# A nanobody against cystatin-B

This site on Triplophysa cystatin-B poses a mixed chemical problem. Exposed hydrophobic side chains on strands and a loop lie next to a helix bearing polar and acidic groups, and a binder has to cover the former without leaving the latter stripped of water and short of partners. Every structure and effect on binding described here comes from computation rather than experiment.

Target sequence: MSRPVGGYGEEIDLHSEIQGICEKVKPNVEKKADQKFHTFIPLSFIQQIVAGTNYIIKVYVGHAGADECIHVKVFQALSGNGGKLAVHGHQYPKTKADIITTF

Starting nanobody: QVQLQESGGGLVQAGGSLRLSCAASGGTFSDYTMGWFRQAPGKEREFVAASNELIDRTYYADSVRGRFTISRDNAKNTVYLEMNSLKPEDTAVYYCAAQGVHKSRYFEADGYDFWGQGTQVTVSS

Folding the sequences together gives this model.
Amino acid sequence: MSRPVGGYGEEIDLHSEIQGICEKVKPNVEKKADQKFHTFIPLSFIQQIVAGTNYIIKVYVGHAGADECIHVKVFQALSGNGGKLAVHGHQYPKTKADIITTF
Amino acid sequence: QVQLQESGGGLVQAGGSLRLSCAASGGTFSDYTMGWFRQAPGKEREFVAASNELIDRTYYADSVRGRFTISRDNAKNTVYLEMNSLKPEDTAVYYCAAQGVHKSRYFEADGYDFWGQGTQVTVSS
Repeated sequence: MSRPVGGYGEEIDLHSEIQGICEKVKPNVEKKADQKFHTFIPLSFIQQIVAGTNYIIKVYVGHAGADECIHVKVFQALSGNGGKLAVHGHQYPKTKADIITTF
Repeated sequence: QVQLQESGGGLVQAGGSLRLSCAASGGTFSDYTMGWFRQAPGKEREFVAASNELIDRTYYADSVRGRFTISRDNAKNTVYLEMNSLKPEDTAVYYCAAQGVHKSRYFEADGYDFWGQGTQVTVSS
């Protein structure tokens, strides 16, 4: 069983909170990656609880069935600080099989 | 524009099973993520299950995981909801829904653009 380093937990399948985060950060991810993604479907993520939460999210971006993903690092502030989202980095291109690593 | 029609609802005893069907027409079936929602009287429409074949993923509400199974028959342009170990709490109108397969807003009704008319499921104790 592969485990990310840096205080992150194991890889977790998509749930509604991550879906919402990805919807909100997509334009910023596209800007930072200098890409336009017609397909932007989160698959899974790892998380690290700090004063807020760091997420690294595996997002499917393939067209016509291509095996293409981007890994996106997003910080979410505590709800007491408005829960603001910040894109802290990305790794692109990746495949569906690539495990999520910390960065 | 896809059109959706549910069938298979009815009255069943607690512990029983039902299979709901949703026939899709008027579009290319492979272009859609298919979902099931339900609404009990006086409650908001809630997510039950979704299937996105582009990414080979299915999703279930916690309340139905392990009891319900979503599946598709692409030759018949039909999505199914097999409901086992039914409980009185499962009593609701069940709706079939569709959104484009490239979207990922599975868990909220407002993510879906096309809806069936619904089929009543009643689970007696």

Residues are numbered sequentially along each chain, not by an antibody scheme. In the starting model, Leu54 and Ile55 of the nanobody's CDR2 cover a strand patch formed by target Ile41, Leu43 and Tyr60, while its Tyr59 rests on target Leu14. CDR3, from His102 to Glu108, reaches from the target's loop at His38 and Thr39 to the helix carrying Ser16, Gln19 and Glu23. Each variant is built on, and compared with, the best design so far, called the working design.

1. The CDR3 mutation p.Phe107Tyr is expected to reduce affinity and is not kept. The phenyl ring lies against target Leu14, His15, Ser16 and Gln19, where a loop enters the helix. Tyrosine adds a hydrogen bond to the backbone of Leu14 but gives up its packing against that residue. The new bond apparently does not repay the lost packing and the cost of taking a hydroxyl out of water.

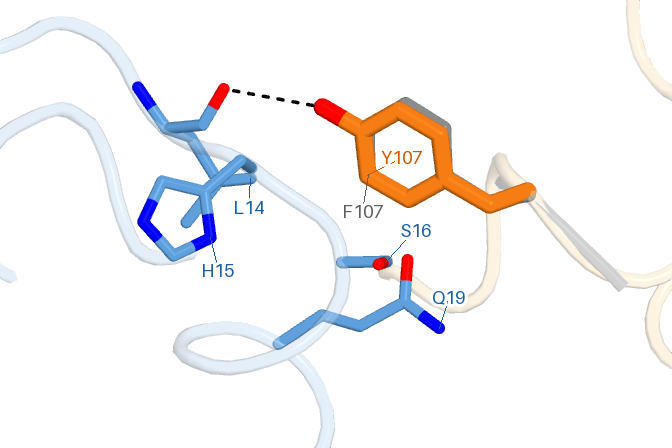
The p.Phe107Tyr site, with the old side chain in gray, the new one in orange, and target Leu14, His15, Ser16 and Gln19 in blue. Throughout, dashed lines are the polar contacts of just the one model drawn; only those that persist from model to model count as bonds in the text.

2. With p.Tyr106Ile, also in CDR3, predicted affinity is essentially unchanged, and tyrosine stays. Isoleucine loses the ring's contact with target Leu14 but preserves the backbone hydrogen bond to target Gln19. An aromatic ring therefore seems dispensable here, perhaps because shedding the polar hydroxyl offsets the lost packing.

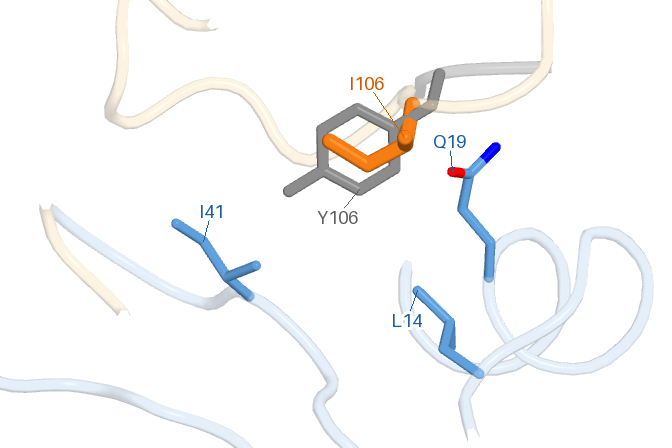
Binder mutation p.Tyr106Ile beside target Leu14, Gln19 and Ile41.

3. Introducing p.Ser104Arg in CDR3 is expected to reduce affinity sharply, so serine remains. The small serine sits against target Ile41, whereas the arginine variant cannot be placed reliably on the target. A long, charged side chain plausibly suits this hydrophobic neighbour poorly, though there are no dependable new contacts to confirm that.

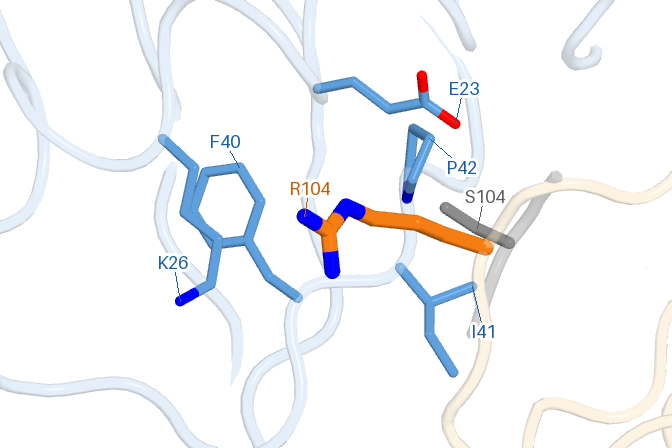
Position 104 in p.Ser104Arg, with target Glu23, Lys26, Phe40, Ile41 and Pro42.

4. Shortening a CDR3 acid through p.Glu108Asp makes no appreciable difference to predicted affinity, and the working design keeps glutamate. Either carboxylate forms a hydrogen bond with target Gln19, suggesting some latitude in side-chain length. Elsewhere, binder Arg57 gains packing against target Leu43 and a hydrogen bond to its backbone, with no net benefit.

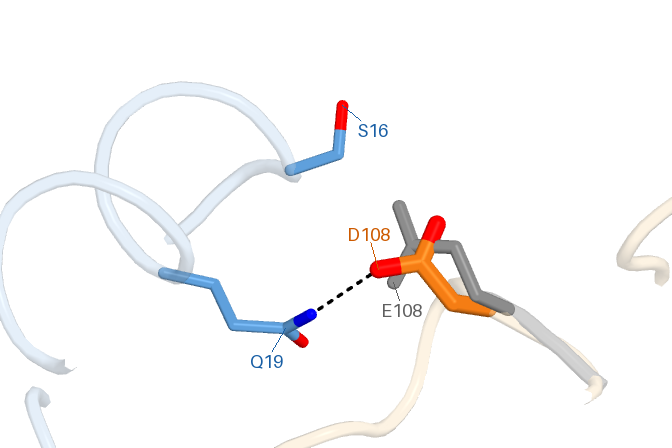
Target Ser16 and Gln19 alongside binder mutation p.Glu108Asp.

5. In CDR2, p.Leu54Met is expected to leave affinity about where it is and is not carried forward. Leucine and methionine both lean on target Tyr60, and either flexible hydrophobic chain seems an adequate partner for that ring. Binder Tyr106 also picks up a contact with target Ile41, without a clear gain overall.

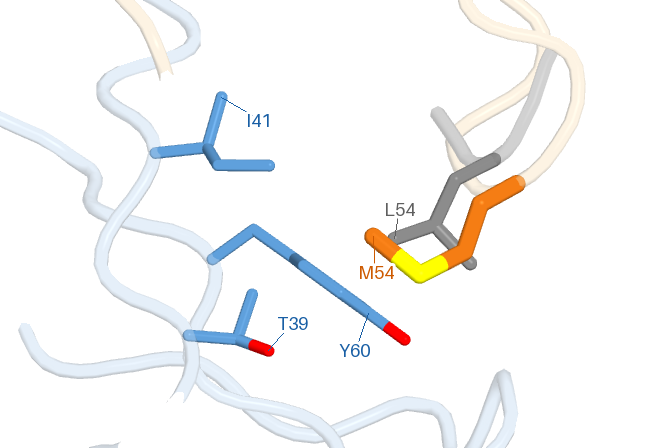
The p.Leu54Met site with target Thr39, Ile41 and Tyr60.

6. A large loss of affinity is predicted for the CDR2 charge reversal p.Arg57Glu, which is discarded. Arginine only grazes target Leu43, yet with glutamate the model finds no convincing binding arrangement. So slight a contact does not explain the result. Longer-range electrostatics or an effect on the shape of CDR2 could be responsible.

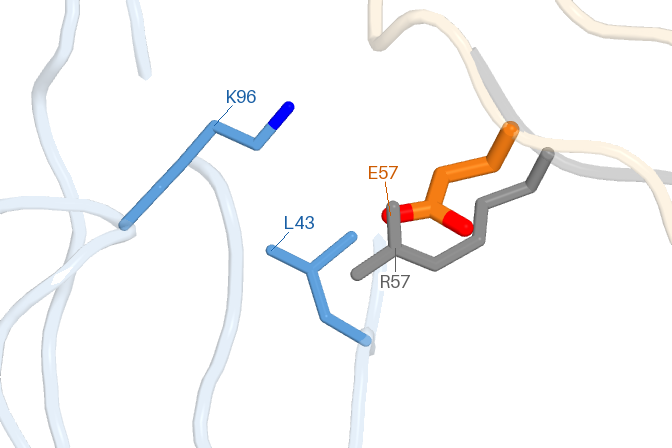
Binder mutation p.Arg57Glu shown with target Leu43 and Lys96.

7. Removing a CDR3 hydroxyl with p.Tyr106Phe is expected to enhance affinity, and this variant becomes the working design. Phenylalanine retains the packing on target Leu14 and the backbone hydrogen bond to target Gln19, and it also reaches target Ile41. A wholly nonpolar ring probably suits the space between these aliphatic side chains. The added contact may not be the whole reason, since tyrosine also reaches Ile41 in variant 5 without a benefit.

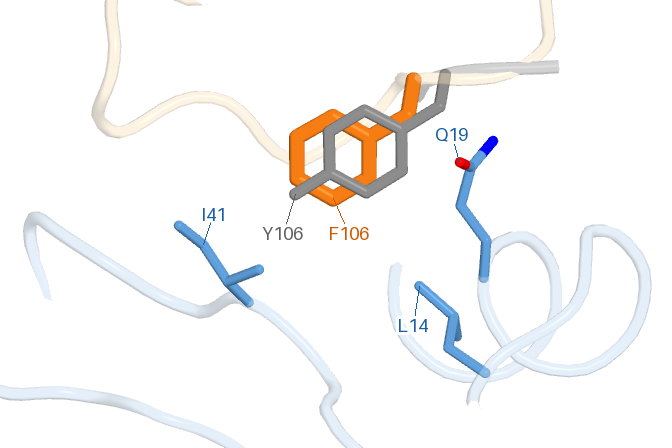
Target Leu14, Gln19 and Ile41 around the p.Tyr106Phe site.

8. The CDR2 mutation p.Asn52Arg is expected to reduce affinity greatly, and asparagine is retained. It makes only marginal contact with target Ile41, and the arginine variant has no well-defined position on the target. There may be too little room for a large cation at the edge of the hydrophobic patch, but the contacts cannot settle the cause.

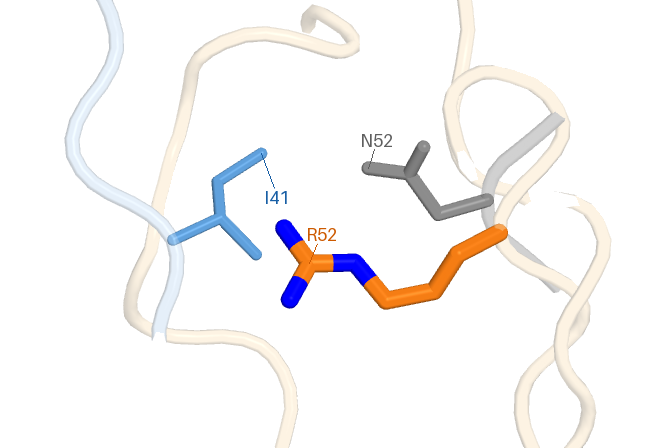
Binder mutation p.Asn52Arg next to target Ile41.

9. Placing an acid in CDR3 with p.Ser104Asp reduces predicted affinity, so the mutation is dropped. In the current working design, serine touches target Ile41 and forms a hydrogen bond with the backbone of target Phe40. Aspartate keeps the packing, loses the bond and brings its negative charge close to target Glu23. Repulsion between the carboxylates is a likely source of the penalty.

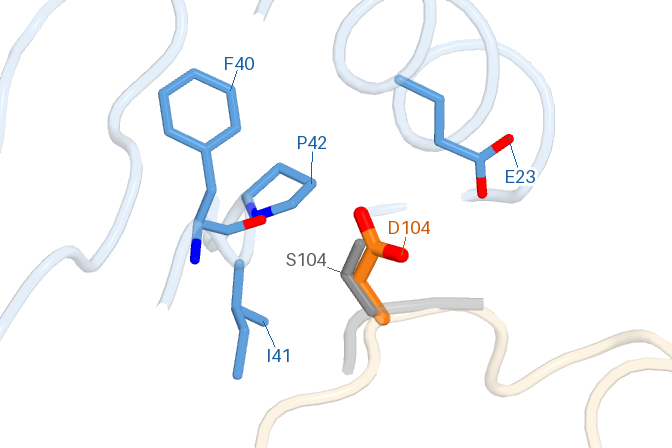
The p.Ser104Asp site with target Glu23, Phe40, Ile41 and Pro42.

10. Enlarging a CDR3 ring through p.Phe106Trp is expected to reduce affinity substantially, and phenylalanine stays. Tryptophan still contacts target Leu14 and Ile41 and preserves the backbone hydrogen bond to target Gln19. The differences lie elsewhere: Gln19 loses its hydrogen bond with binder Glu108 and gains a backbone hydrogen bond with binder Ser104, while binder Arg57 packs against target Leu43 and bonds to its backbone. The bulkier indole may push the interface into a less favorable arrangement despite these added contacts.

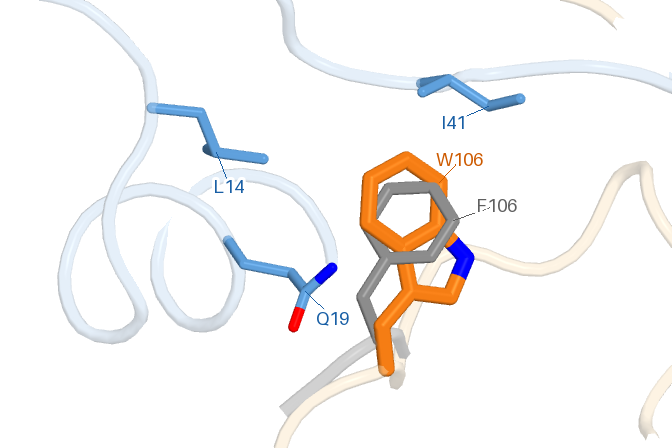
Binder mutation p.Phe106Trp among target Leu14, Gln19 and Ile41.

11. For p.Ser104Phe in CDR3, computed affinity is about the same, and the working design is unaltered. The ring gives up serine's hydrogen bond to the target Phe40 backbone and spreads across target Gln19, Cys22, Glu23, Phe40, Ile41 and Pro42. The position can evidently accommodate bulk, so size alone is unlikely to explain the arginine result. The broader packing may be offset by the cost of covering polar groups.

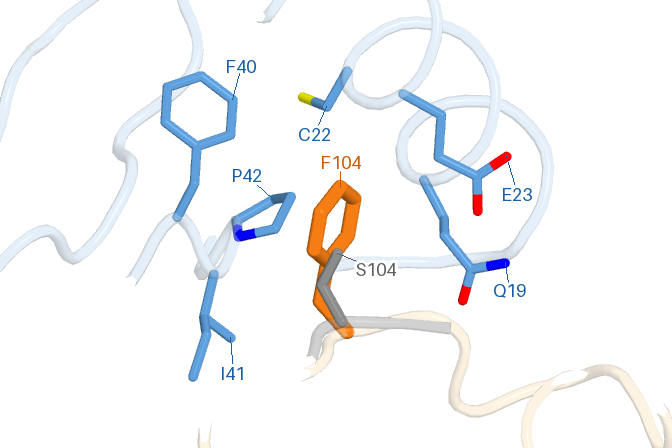
Target Gln19, Cys22, Glu23, Phe40, Ile41 and Pro42 around p.Ser104Phe.

12. Trimming a CDR2 side chain with p.Ile55Val is expected to enhance affinity, and valine joins Phe106 in the working design. Both isoleucine and valine contact target Ile41, Leu43 and Tyr60, so the partners alone do not account for the gain. Valine keeps the branched, nonpolar shape with one carbon fewer and may settle onto the strands with less strain.

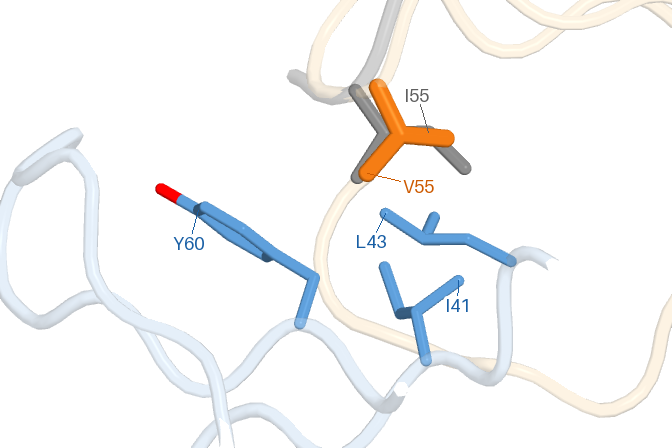
The p.Ile55Val site facing target Ile41, Leu43 and Tyr60.

13. Predicted affinity falls steeply with the CDR3 mutation p.Phe107His, which is not adopted. Phenylalanine covers target Leu14, His15, Ser16 and Gln19, while the histidine variant yields no trustworthy bound structure. Taken with the tyrosine result, this suggests that aromaticity is insufficient here and that the ring's nonpolar character matters.

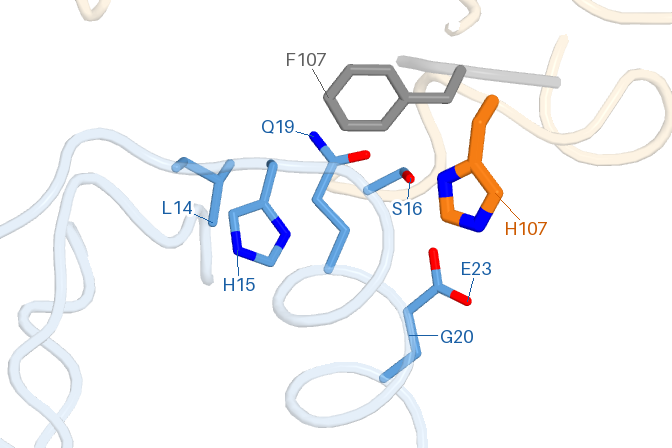
Binder mutation p.Phe107His with target Leu14, His15, Ser16, Gln19, Gly20 and Glu23.

14. The CDR3 mutation p.Ser104Ala is expected to enhance affinity and is carried forward alongside Val55 and Phe106. Alanine stays against target Ile41 but forfeits the hydrogen bond to the target Phe40 backbone. That bond may be worth less than the cost of desolvating serine's hydroxyl. A methyl group offers nonpolar contact without the charge of aspartate or arginine, and without covering the polar surface that phenylalanine reaches.

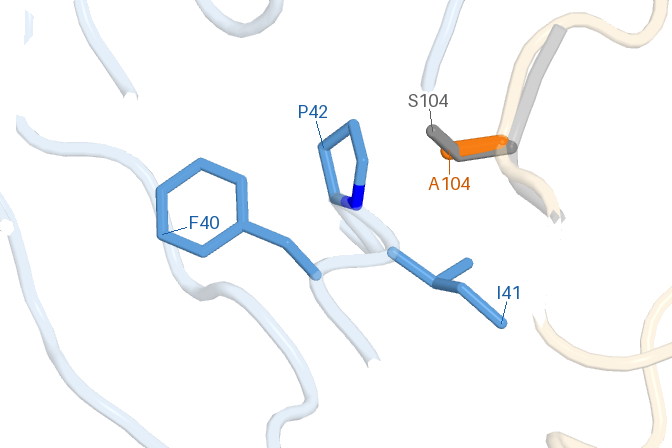
Target Phe40, Ile41 and Pro42 beside the p.Ser104Ala site.

15. An aromatic residue in CDR2, introduced by p.Val55Tyr, is expected to reduce affinity severely, so valine remains. Valine fits against target Ile41, Leu43 and Tyr60, but with tyrosine the placement of the nanobody becomes uncertain. Since valine is also preferred to isoleucine, limited space over these strands is the simplest inference.

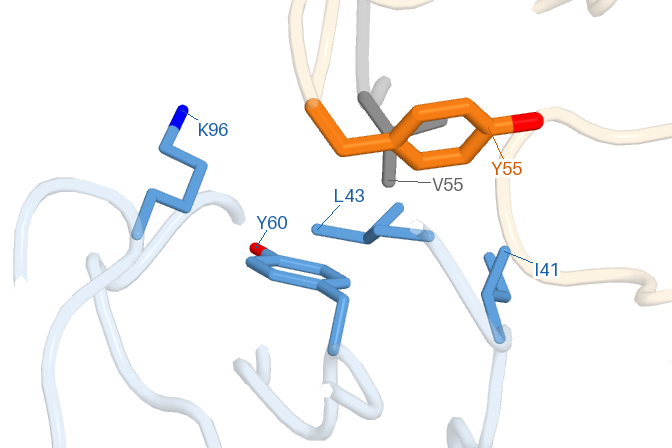
The p.Val55Tyr site with target Ile41, Leu43, Tyr60 and Lys96.

16. With p.Phe107Arg in CDR3, modelled affinity is much reduced, and the variant is set aside. Arginine keeps contact with target Ser16 and Gln19 but lets go of Leu14 and His15. Next to it, binder Phe106 loses both its packing on target Ile41 and its backbone hydrogen bond to Gln19. A new backbone hydrogen bond between binder Ala104 and Gln19, and packing of binder Arg105 against target Glu23, do not compensate. The phenyl ring seems to help seat the surrounding loop.

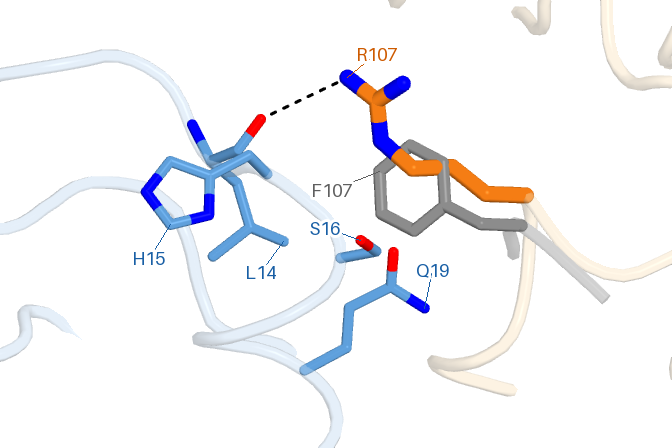
Binder mutation p.Phe107Arg near target Leu14, His15, Ser16 and Gln19.

17. Reversing a CDR3 charge with p.Glu108Arg is expected to reduce affinity markedly, and glutamate is kept. Its hydrogen bond to target Gln19 disappears, and arginine finds no lasting contact in return. Because aspartate is tolerated, the useful feature is probably a carboxylate able to accept a hydrogen bond, although the altered charge may also affect the loop itself.

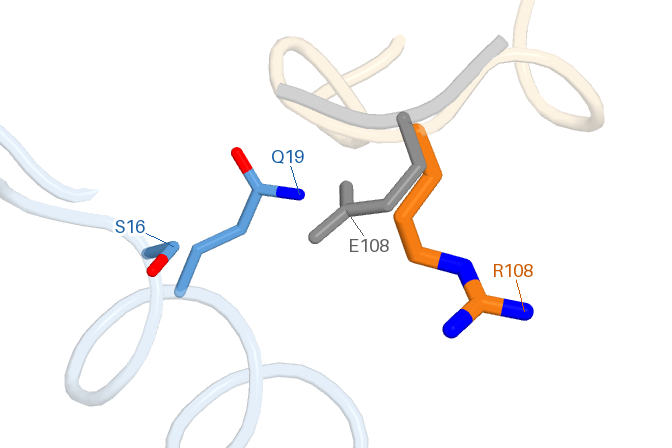
The p.Glu108Arg site with target Ser16 and Gln19.

18. The CDR3 mutation p.Phe107His, now made in the design carrying Ala104, is again expected to reduce affinity greatly and is rejected. This time the contacts can be read: histidine touches target Ser16 and Gln19 but no longer Leu14 or His15. Binder Phe106 leaves target Ile41 and exchanges its backbone hydrogen bond to Gln19 for packing, and binder Glu108 also loses its bond to Gln19. As in variant 16, binder Ala104 gains a backbone hydrogen bond to Gln19 and binder Arg105 packs against target Glu23, which points to a similar shift of the loop.

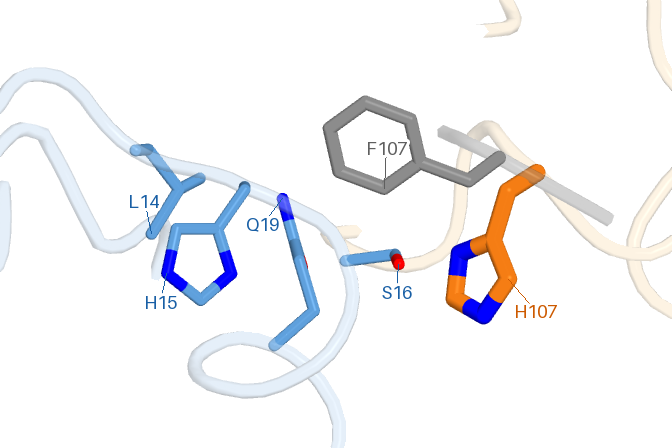
Target Leu14, His15, Ser16 and Gln19 around binder mutation p.Phe107His.

The best design overall is variant 14, which combines p.Ile55Val, p.Ser104Ala and p.Tyr106Phe and is predicted to bind far more strongly than the starting nanobody. Its interface is modelled with confidence, and each retained mutation removes just a methyl or a hydroxyl group.

Final nanobody: QVQLQESGGGLVQAGGSLRLSCAASGGTFSDYTMGWFRQAPGKEREFVAASNELVDRTYYADSVRGRFTISRDNAKNTVYLEMNSLKPEDTAVYYCAAQGVHKARFFEADGYDFWGQGTQVTVSS

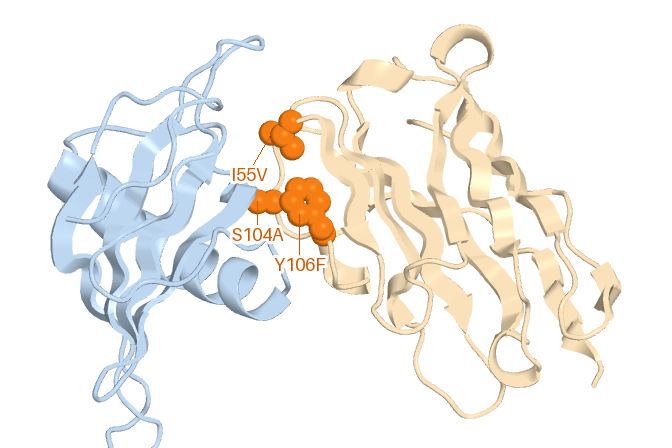
The whole final complex, with the target in pale blue, the nanobody in pale orange and the side chains that differ from the start as orange spheres.

For this target, the predictions favor closely fitting nonpolar side chains bordered by polar partners. On the binder, that means valine at 55 over the target's Ile41, Leu43 and Tyr60 patch, with leucine or methionine beside it at 54, and alanine at 104 against target Ile41. Phenylalanine is preferred both at 106, bridging target Leu14 and Ile41, and at 107, covering the start of the helix. Binder position 108 favors an acid of either length for target Gln19. The final model also retains binder Tyr59 on target Leu14, binder His102 against target His38 and Thr39, and a salt bridge from binder Arg105 to target Glu23, though no variant tests these positions.

The predictions argue against large rings such as tyrosine at binder position 55 or tryptophan at 106, a charge of either sign at 104, and more polar replacements at 107. They also disfavor arginine at 52 and charge reversal at 57 or 108, even though 52 and 57 make little direct contact. An extra hydrogen bond or a wider footprint is not enough to raise predicted affinity, which appears to depend more on matching size and polarity to the local surface.